# Designing a minibinder against an acyl-CoA thioesterase

The target was an acyl-CoA thioesterase from an Actinomycetes bacterium.

Target sequence: MTHRLEIALRWADLDLMGHVNNVRMAEMVQEARVVFAMGLAGEAGIGPTAVGAEGFSQVIARVEIDYLRQVLLTDRLITFDTSVERVGTTSFTVIHVGRVPDGHDVVRARSVMVCIDPASGRSAPIPAEWRVALESRAEAS

Starting binder: QSRLVRVFIGELEIDLEIVTEPRGRSVVANVEGEVILADGTRLRERLEFEYPNVSLDEGLSDAFPDALLRLVNIGYRAAQ

A model of the two together, with the target as the first chain:
């Protein structure tokens, strides 16, 4: 199963130098994270509306973004793929890679997500259904 | 302000276009969505969201997860 996000580039995404600006790139990474979360919920058998509702609440503990290559309007779109790098007890790490149609990586991001017990606000172990889905994605990469 | 996006989640393909415009102090996001099931069935949807006291960019950013959630649920329901 593949979770993929394709975003068409538009003039409003560009800075004055004619490149997609860093703020917009960071927003695209966030959008890739949303797509991944909805796909994960489906694989766990919970349904996307249950993300954050049934005791699986998650927060971003850390985001690292590497801007690898300038992106121009003539690149037309960026495609994001998300993979699982690591599954811990209460946290997991995902990698987002954005590519342009000519095959170049243009952005790479690492997100550390922490599962939160919504009642206590403290970190909590990854629920079993989510862990199975996350681990299957880590093994496939 | 507009955004054209294609999302692949599980066996669903979701094509969506989000167009934002101001309405007073609010931003309205109009969404044209198409959910494509594994068997090739295409479901077309029109959605509207209103976000008070935000910029056009904030409205566009808020509309993406809201629209995607609606369209994914439509796709899952139709596939069952």
């Amino acid at each position: 199963m593949t979770h993929r996000l394709e975003i068409a580039l538009r003039w409003a995404d560009l800075d004055l130098m004619g490149h997609v600006n860093n703020v917009r790139m960071a927003e695209m990474v966030q959008e890739a994270r949303v797509v991944f979360a909805m796909g994960l919920a489906g694989e766990a058998g919970i349904g996307p509306t249950a993300v954050g509702a049934e005791g699986f609440s998650q927060v971003i503990a850390r985001v690292e973004i590497d801007y690898l290559r300038q992106v121009l309007l003539t690149d037309r779109l960026i495609t994001f793929d998300t993979s699982v790098e690591r599954v811990g007890t209460t946290s997991f790490t995902v990698i987002h890679v954005g590519r342009v149609p000519d095959g170049h990586d243009v952005v790479r991001a690492r997100s550390v997500m922490v599962c939160i017990d919504p009642a206590s606000g403290r970190s909590a172990p990854i629920p079993a259904e989510w862990r199975v889905a996350l681990e299957s994605r880590a093994e496939a990469s | 302000q507009s955004r054209l996006v294609r999302v692949f989640i599980g066996e669903l393909e979701i094509d969506l276009e989000i167009v934002t415009e101001p309405r007073g102090r609010s931003v309205v996001a109009n969404v044209e969505g198409e959910v494509i099931l594994a068997d090739g069935t295409r479901l077309r949807e029109r959605l509207e969201f209103e976000y008070p006291n935000v910029s056009l960019d904030e409205g566009l950013s808020d509309a993406f997860p809201d629209a995607l959630l609606r369209l994914v649920n439509i796709g899952y329901r139709a596939a069952q």

All structures and outcomes were computed rather than measured, with each effect drawn from a comparison of predicted interfaces.

## The binder's first strand and helix

In round 1, the predicted effect of R6M/L68E on binding was severely detrimental. Binder R6 had formed a salt bridge with target E6, while L68, on the binder's helix, had rested against target V35 and M38. The variant could not be placed reliably, perhaps because it lost a charge pair, put an acid against a nonpolar patch, or both.

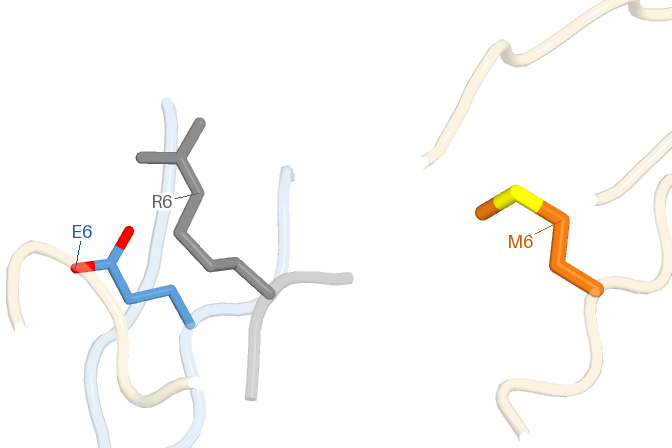
R6M beside target E6, overlaid on the earlier pose, with the old side chain gray, the new one orange and target residues blue. Each close-up shows one of several predicted models, with close polar atoms joined by dashes; the text goes by what most predictions agree on, which may be fewer bonds.

Round 2's Q1V/L68N was a large step backward in predicted binding and gave no dependable pose. Binder Q1 had only grazed target R10, so the likelier cause was trading L68 for a polar side chain.

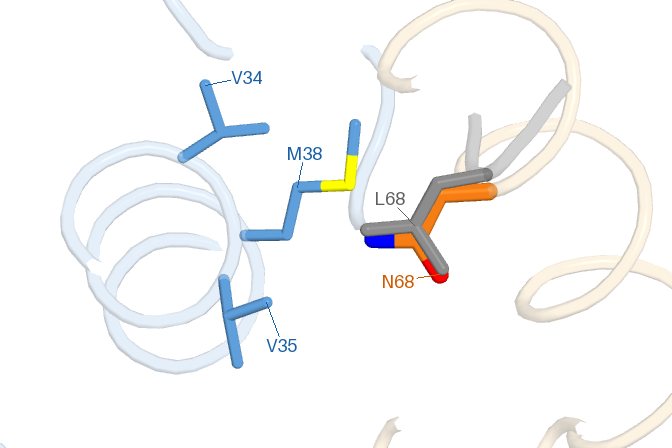
L68N with target V34, V35 and M38.

With L4I/I9N in round 3, binding was expected to be far poorer, and the placement was again uncertain. Binder L4 had paired its backbone with target A8, and I9 had touched target V35 and M38. Isoleucine is a conservative substitute for leucine, which cast more suspicion on the polar asparagine.

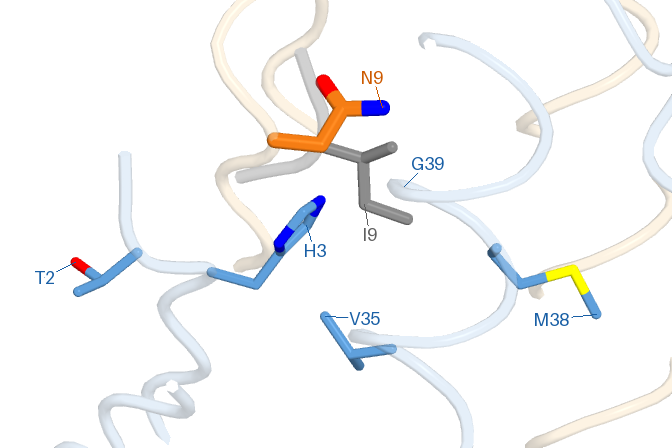
I9N with target H3, V35, M38 and G39.

## The helix near target P48

Round 4 tested R44P/L69R, and predicted affinity rose. Binder position 44 made no lasting target contact in either form. L69 had lain against target M38, P48 and T49, and arginine kept the last two, plausibly using its aliphatic stem while leaving its charge in solvent. The contacts did not explain the gain, but both replacements were carried forward.

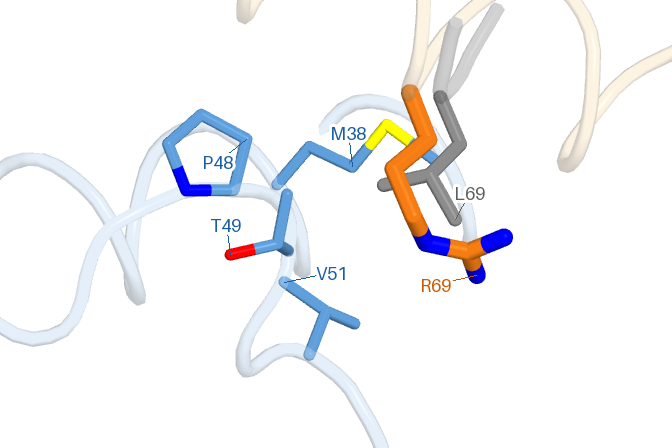
L69R with target M38, P48, T49 and V51.

In round 5's Q1D/Y76R variant, the modelled interaction was about as strong as in the best design so far. Binder position 1 shifted its faint contact from target R10 to A12, and R76 met target P48 as tyrosine had, suggesting that a ring was unnecessary there. Binder V5 lost contact with target L5. The pair was not kept.

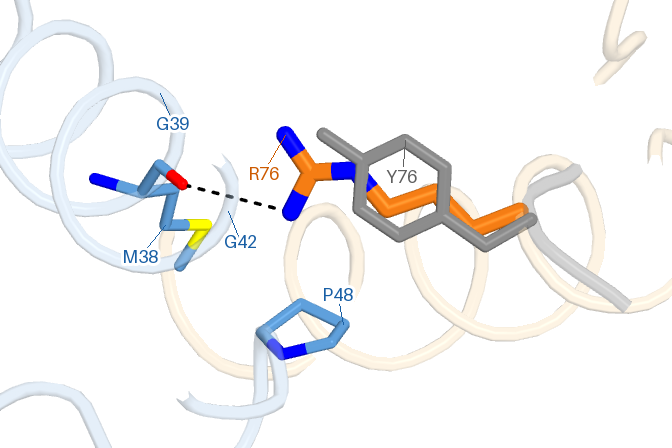
Y76R with target M38, G39, G42 and P48.

## The paired strands and the patch around target V35

Round 6 compared R6D/V7R with the best design so far, and the predicted better binder was the existing design, by a wide margin. No reliable pose emerged. Aspartate would face the like-charged target E6, while arginine put a bulky cation where binder V7 had fitted against target V35.

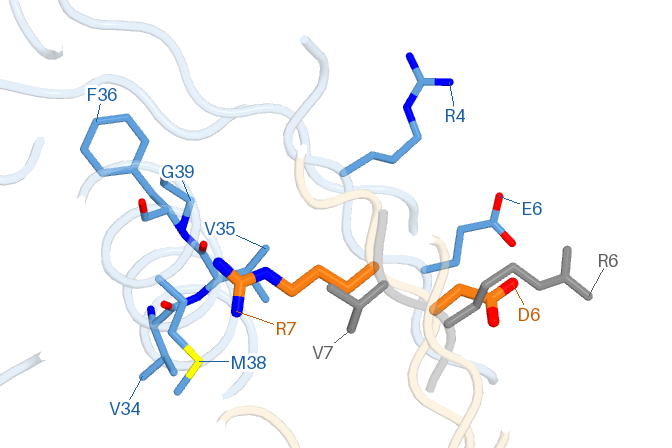
R6D/V7R with target R4, E6, V35 and M38.

In round 7, the computed effect of R3G/L4V was strongly unfavorable, leaving the binder's position unresolved. Binder R3 had been close to the like charges of target R10 and R24, yet removing it brought no evident relief. Glycine may have loosened the strand, or valine may have fitted less well at target A8.

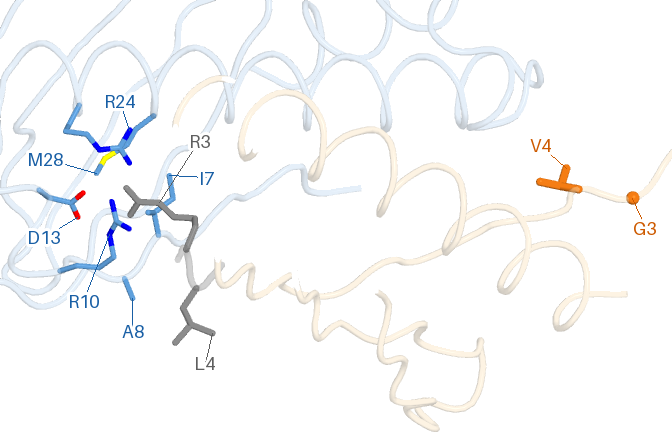
R3G/L4V with target I7, A8, R10 and R24.

For predicted binding, round 8's R6A/V7K fell far behind the best design so far, with no trustworthy pose. Alanine would not repel target E6, so repulsion alone could not explain both this round and round 6. Both variants removed the salt bridge and put a charge beside target V35.

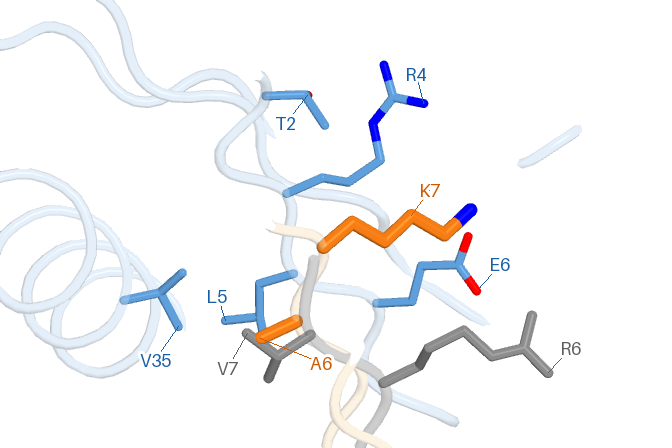
R6A/V7K with target R4, L5, E6 and V35.

Given E11Q/L68N in round 9, binding was likely to be much poorer, and the complex was not modelled with confidence. Binder E11, in a loop, had no consistent target contact. Alongside round 2, this pointed to the loss of leucine against target V35 and M38.

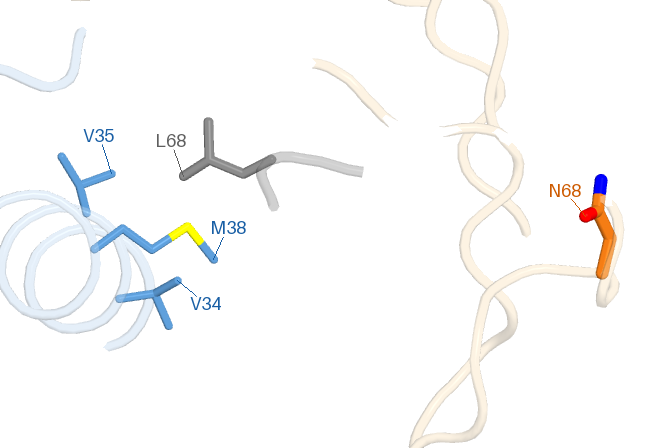
L68N with target V34, V35 and M38.

## The strand and helix along target E31, V34 and M38

Round 10 introduced V5R/P65R, and predicted affinity went up. Binder V5 had touched only target L5, whereas arginine also reached I7 and formed a salt bridge with E31. Binder P65 had merely brushed target V34 and M38; R65 settled against V34, and removing proline may have steadied the helix. Binder D57 also gained a salt bridge with target R24, despite nearing the acidic E27. Both replacements were kept.

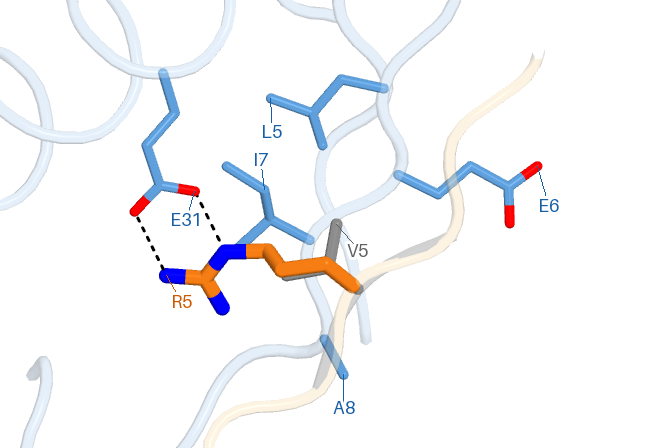
V5R with target L5, I7 and E31.

In round 11's R65K/V72I variant, the modelled interaction was weakened. Binder K65 still met target V34, I72 added target M38 to its P48 contact, and binder R3 and I9 gained contacts too. These changes did not account for the decline, and the pair was dropped.

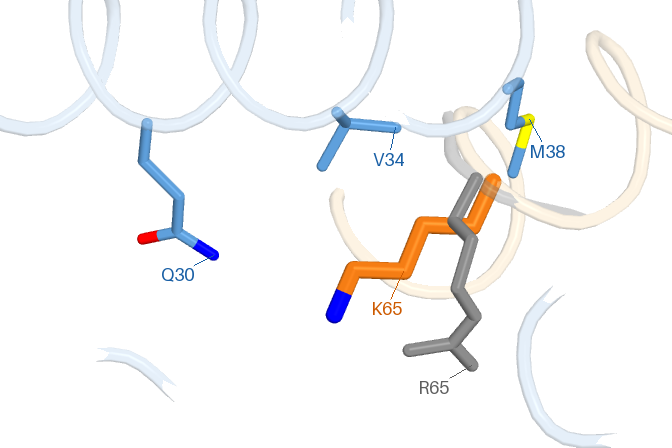
R65K with target Q30, V34 and M38.

Between round 12's L4R/R69H and the best design so far, neither was predicted to bind clearly better. Binder R4 preserved the backbone hydrogen bond to target A8, suggesting that this position worked mainly through its backbone. Binder R69 had by then regained target M38; histidine held that contact and P48 but lost T49. The variant was not adopted.

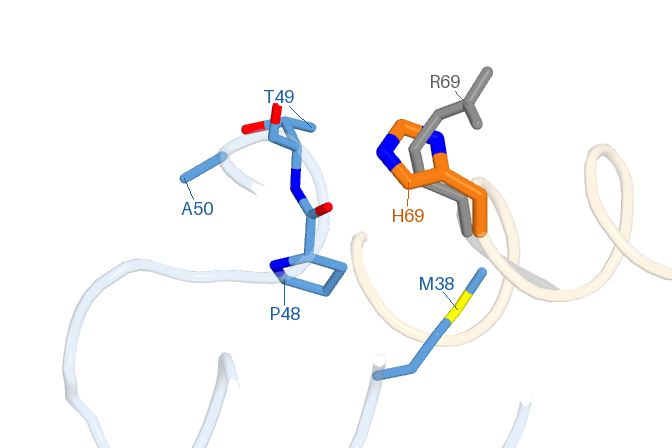
R69H with target M38, P48 and T49.

## The charged patch around target R10 and E31

In round 13, the predicted effect of Q1D/L60Q was favorable. Binder Q1 had made a backbone hydrogen bond with target R10, and aspartate formed a salt bridge instead. Position 60 stayed out of steady contact, but nearby binder D57 paired with target R10 and S61 hydrogen-bonded to target E31. Q1D had made no such bridge in round 5, so its value may have depended on the other replacements. Both were retained.

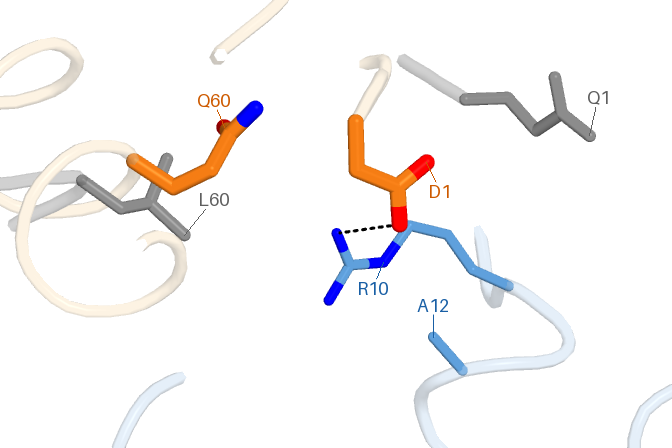
Q1D/L60Q with target R10 and A12.

Round 14's D57A/F64K was a major setback for computed binding. Alanine gave up binder D57's salt bridges with target R10 and R24. Binder F64 had covered target L5, E31 and V35, whereas lysine contacted only E31. Its new salt bridge there apparently could not repay the combined losses.

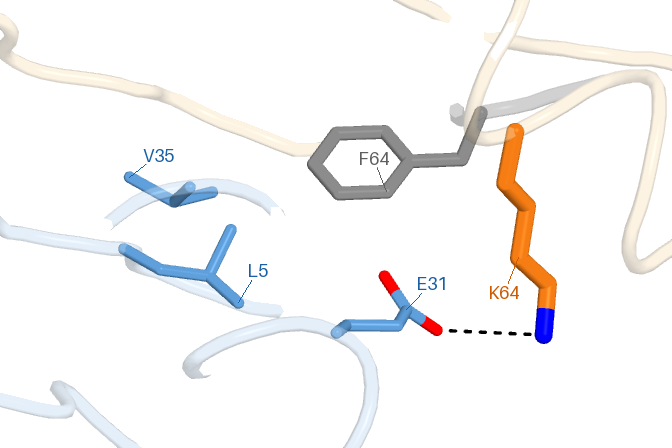
F64K with target L5, E31 and V35.

## The ends of the first strand

With S2E/G10T in round 15, binding was expected to be far weaker, and the binder took a different pose. Position 2 lost its slight contact with target R10. Binder G10, in the loop after the strand, had paired its backbone with target T2, but threonine hydrogen-bonded to target I65 and Y67 instead. The original loop geometry may have needed glycine.

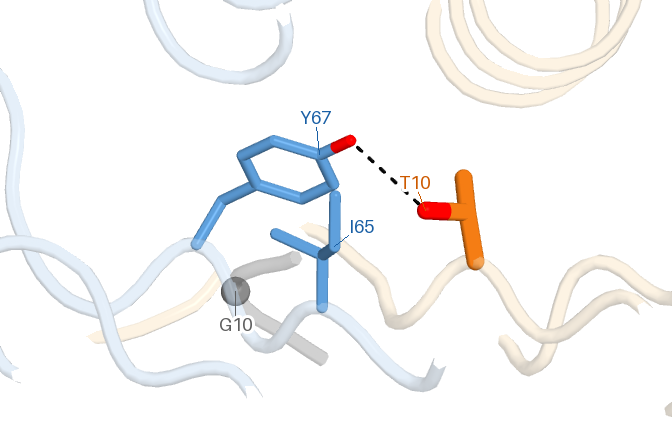
G10T with target I65 and Y67, the two binders superimposed.

## The face of the target helix

Round 16 tried R5K/R65P, and predicted affinity fell. Binder K5 kept the salt bridge to target E31, but P65 only skimmed target V34 and M38, and binder S61 lost its hydrogen bond to E31. Proline may have disturbed the helix, although a cost from lysine could not be excluded.

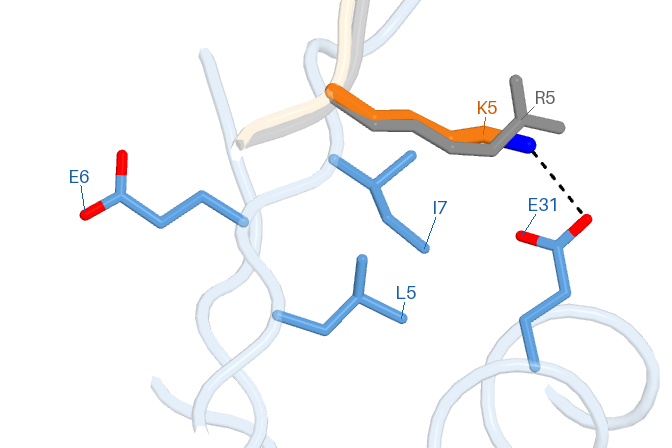
R5K with target L5, I7 and E31.

In round 17's L68K/Y76F variant, the modelled interaction was greatly weakened. Binder K68 still reached target V35 and M38, but brought a charge to that nonpolar surface. F76 retained tyrosine's contact with target G42 and lost P48, while binder D57, S61 and R65 also lost contacts. Earlier results at position 68 made lysine the stronger suspect.

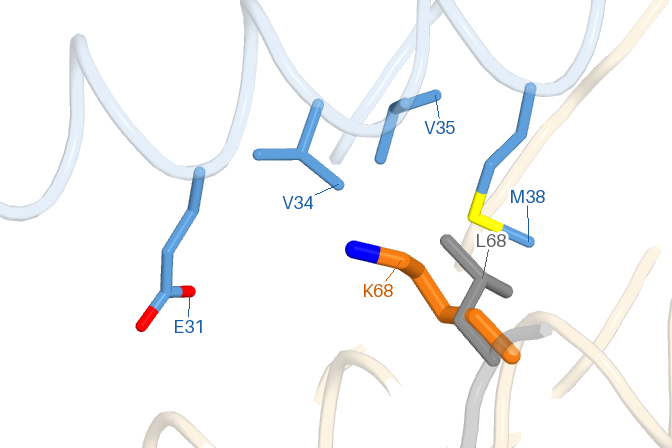
L68K with target E31, V34, V35 and M38.

## What the predictions favored

The best design overall came from round 13 and carried Q1D/V5R/R44P/L60Q/P65R/L69R. It had a confidently modelled interface and was predicted to bind far better than the starting design.

Final binder: DSRLRRVFIGELEIDLEIVTEPRGRSVVANVEGEVILADGTRLPERLEFEYPNVSLDEGQSDAFRDALRRLVNIGYRAAQ

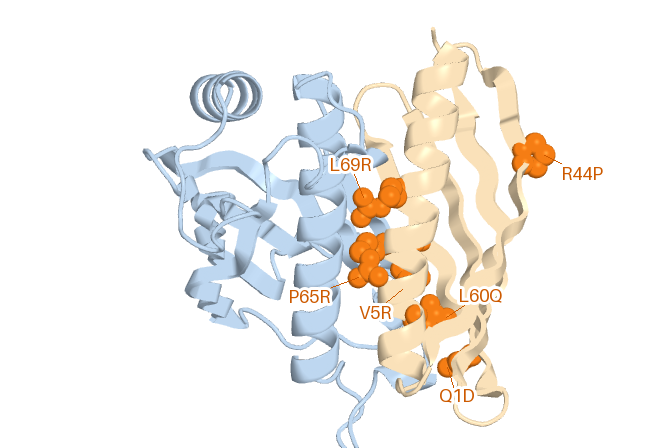
The final complex, with the target pale blue, the binder pale orange and the side chains that differ from the start as orange spheres.

Because replacements always came in pairs, preferences at single positions remained inferences. The predictions favored a binder strand paired with target R4, E6 and A8 through the backbones of binder positions 8, 6 and 4, followed by glycine at position 10. They also favored a nonpolar center, with binder V7, I9, F64 and L68 gathered around target V35.

Around that center, the preferred designs matched charges: binder D1 and D57 with target R10, D57 with R24, binder R5 with target E31, and binder R6 with target E6. Along the helix, arginine suited binder positions 65 and 69, beside target V34 and P48, while V72 and Y76 completed the cover of P48. Positions 4, 69 and 76 appeared to allow some variety.

The changes to avoid were polar or charged side chains at binder positions 7, 9, 64 and 68, removal of R3, R6, G10 or D57, and proline at position 65.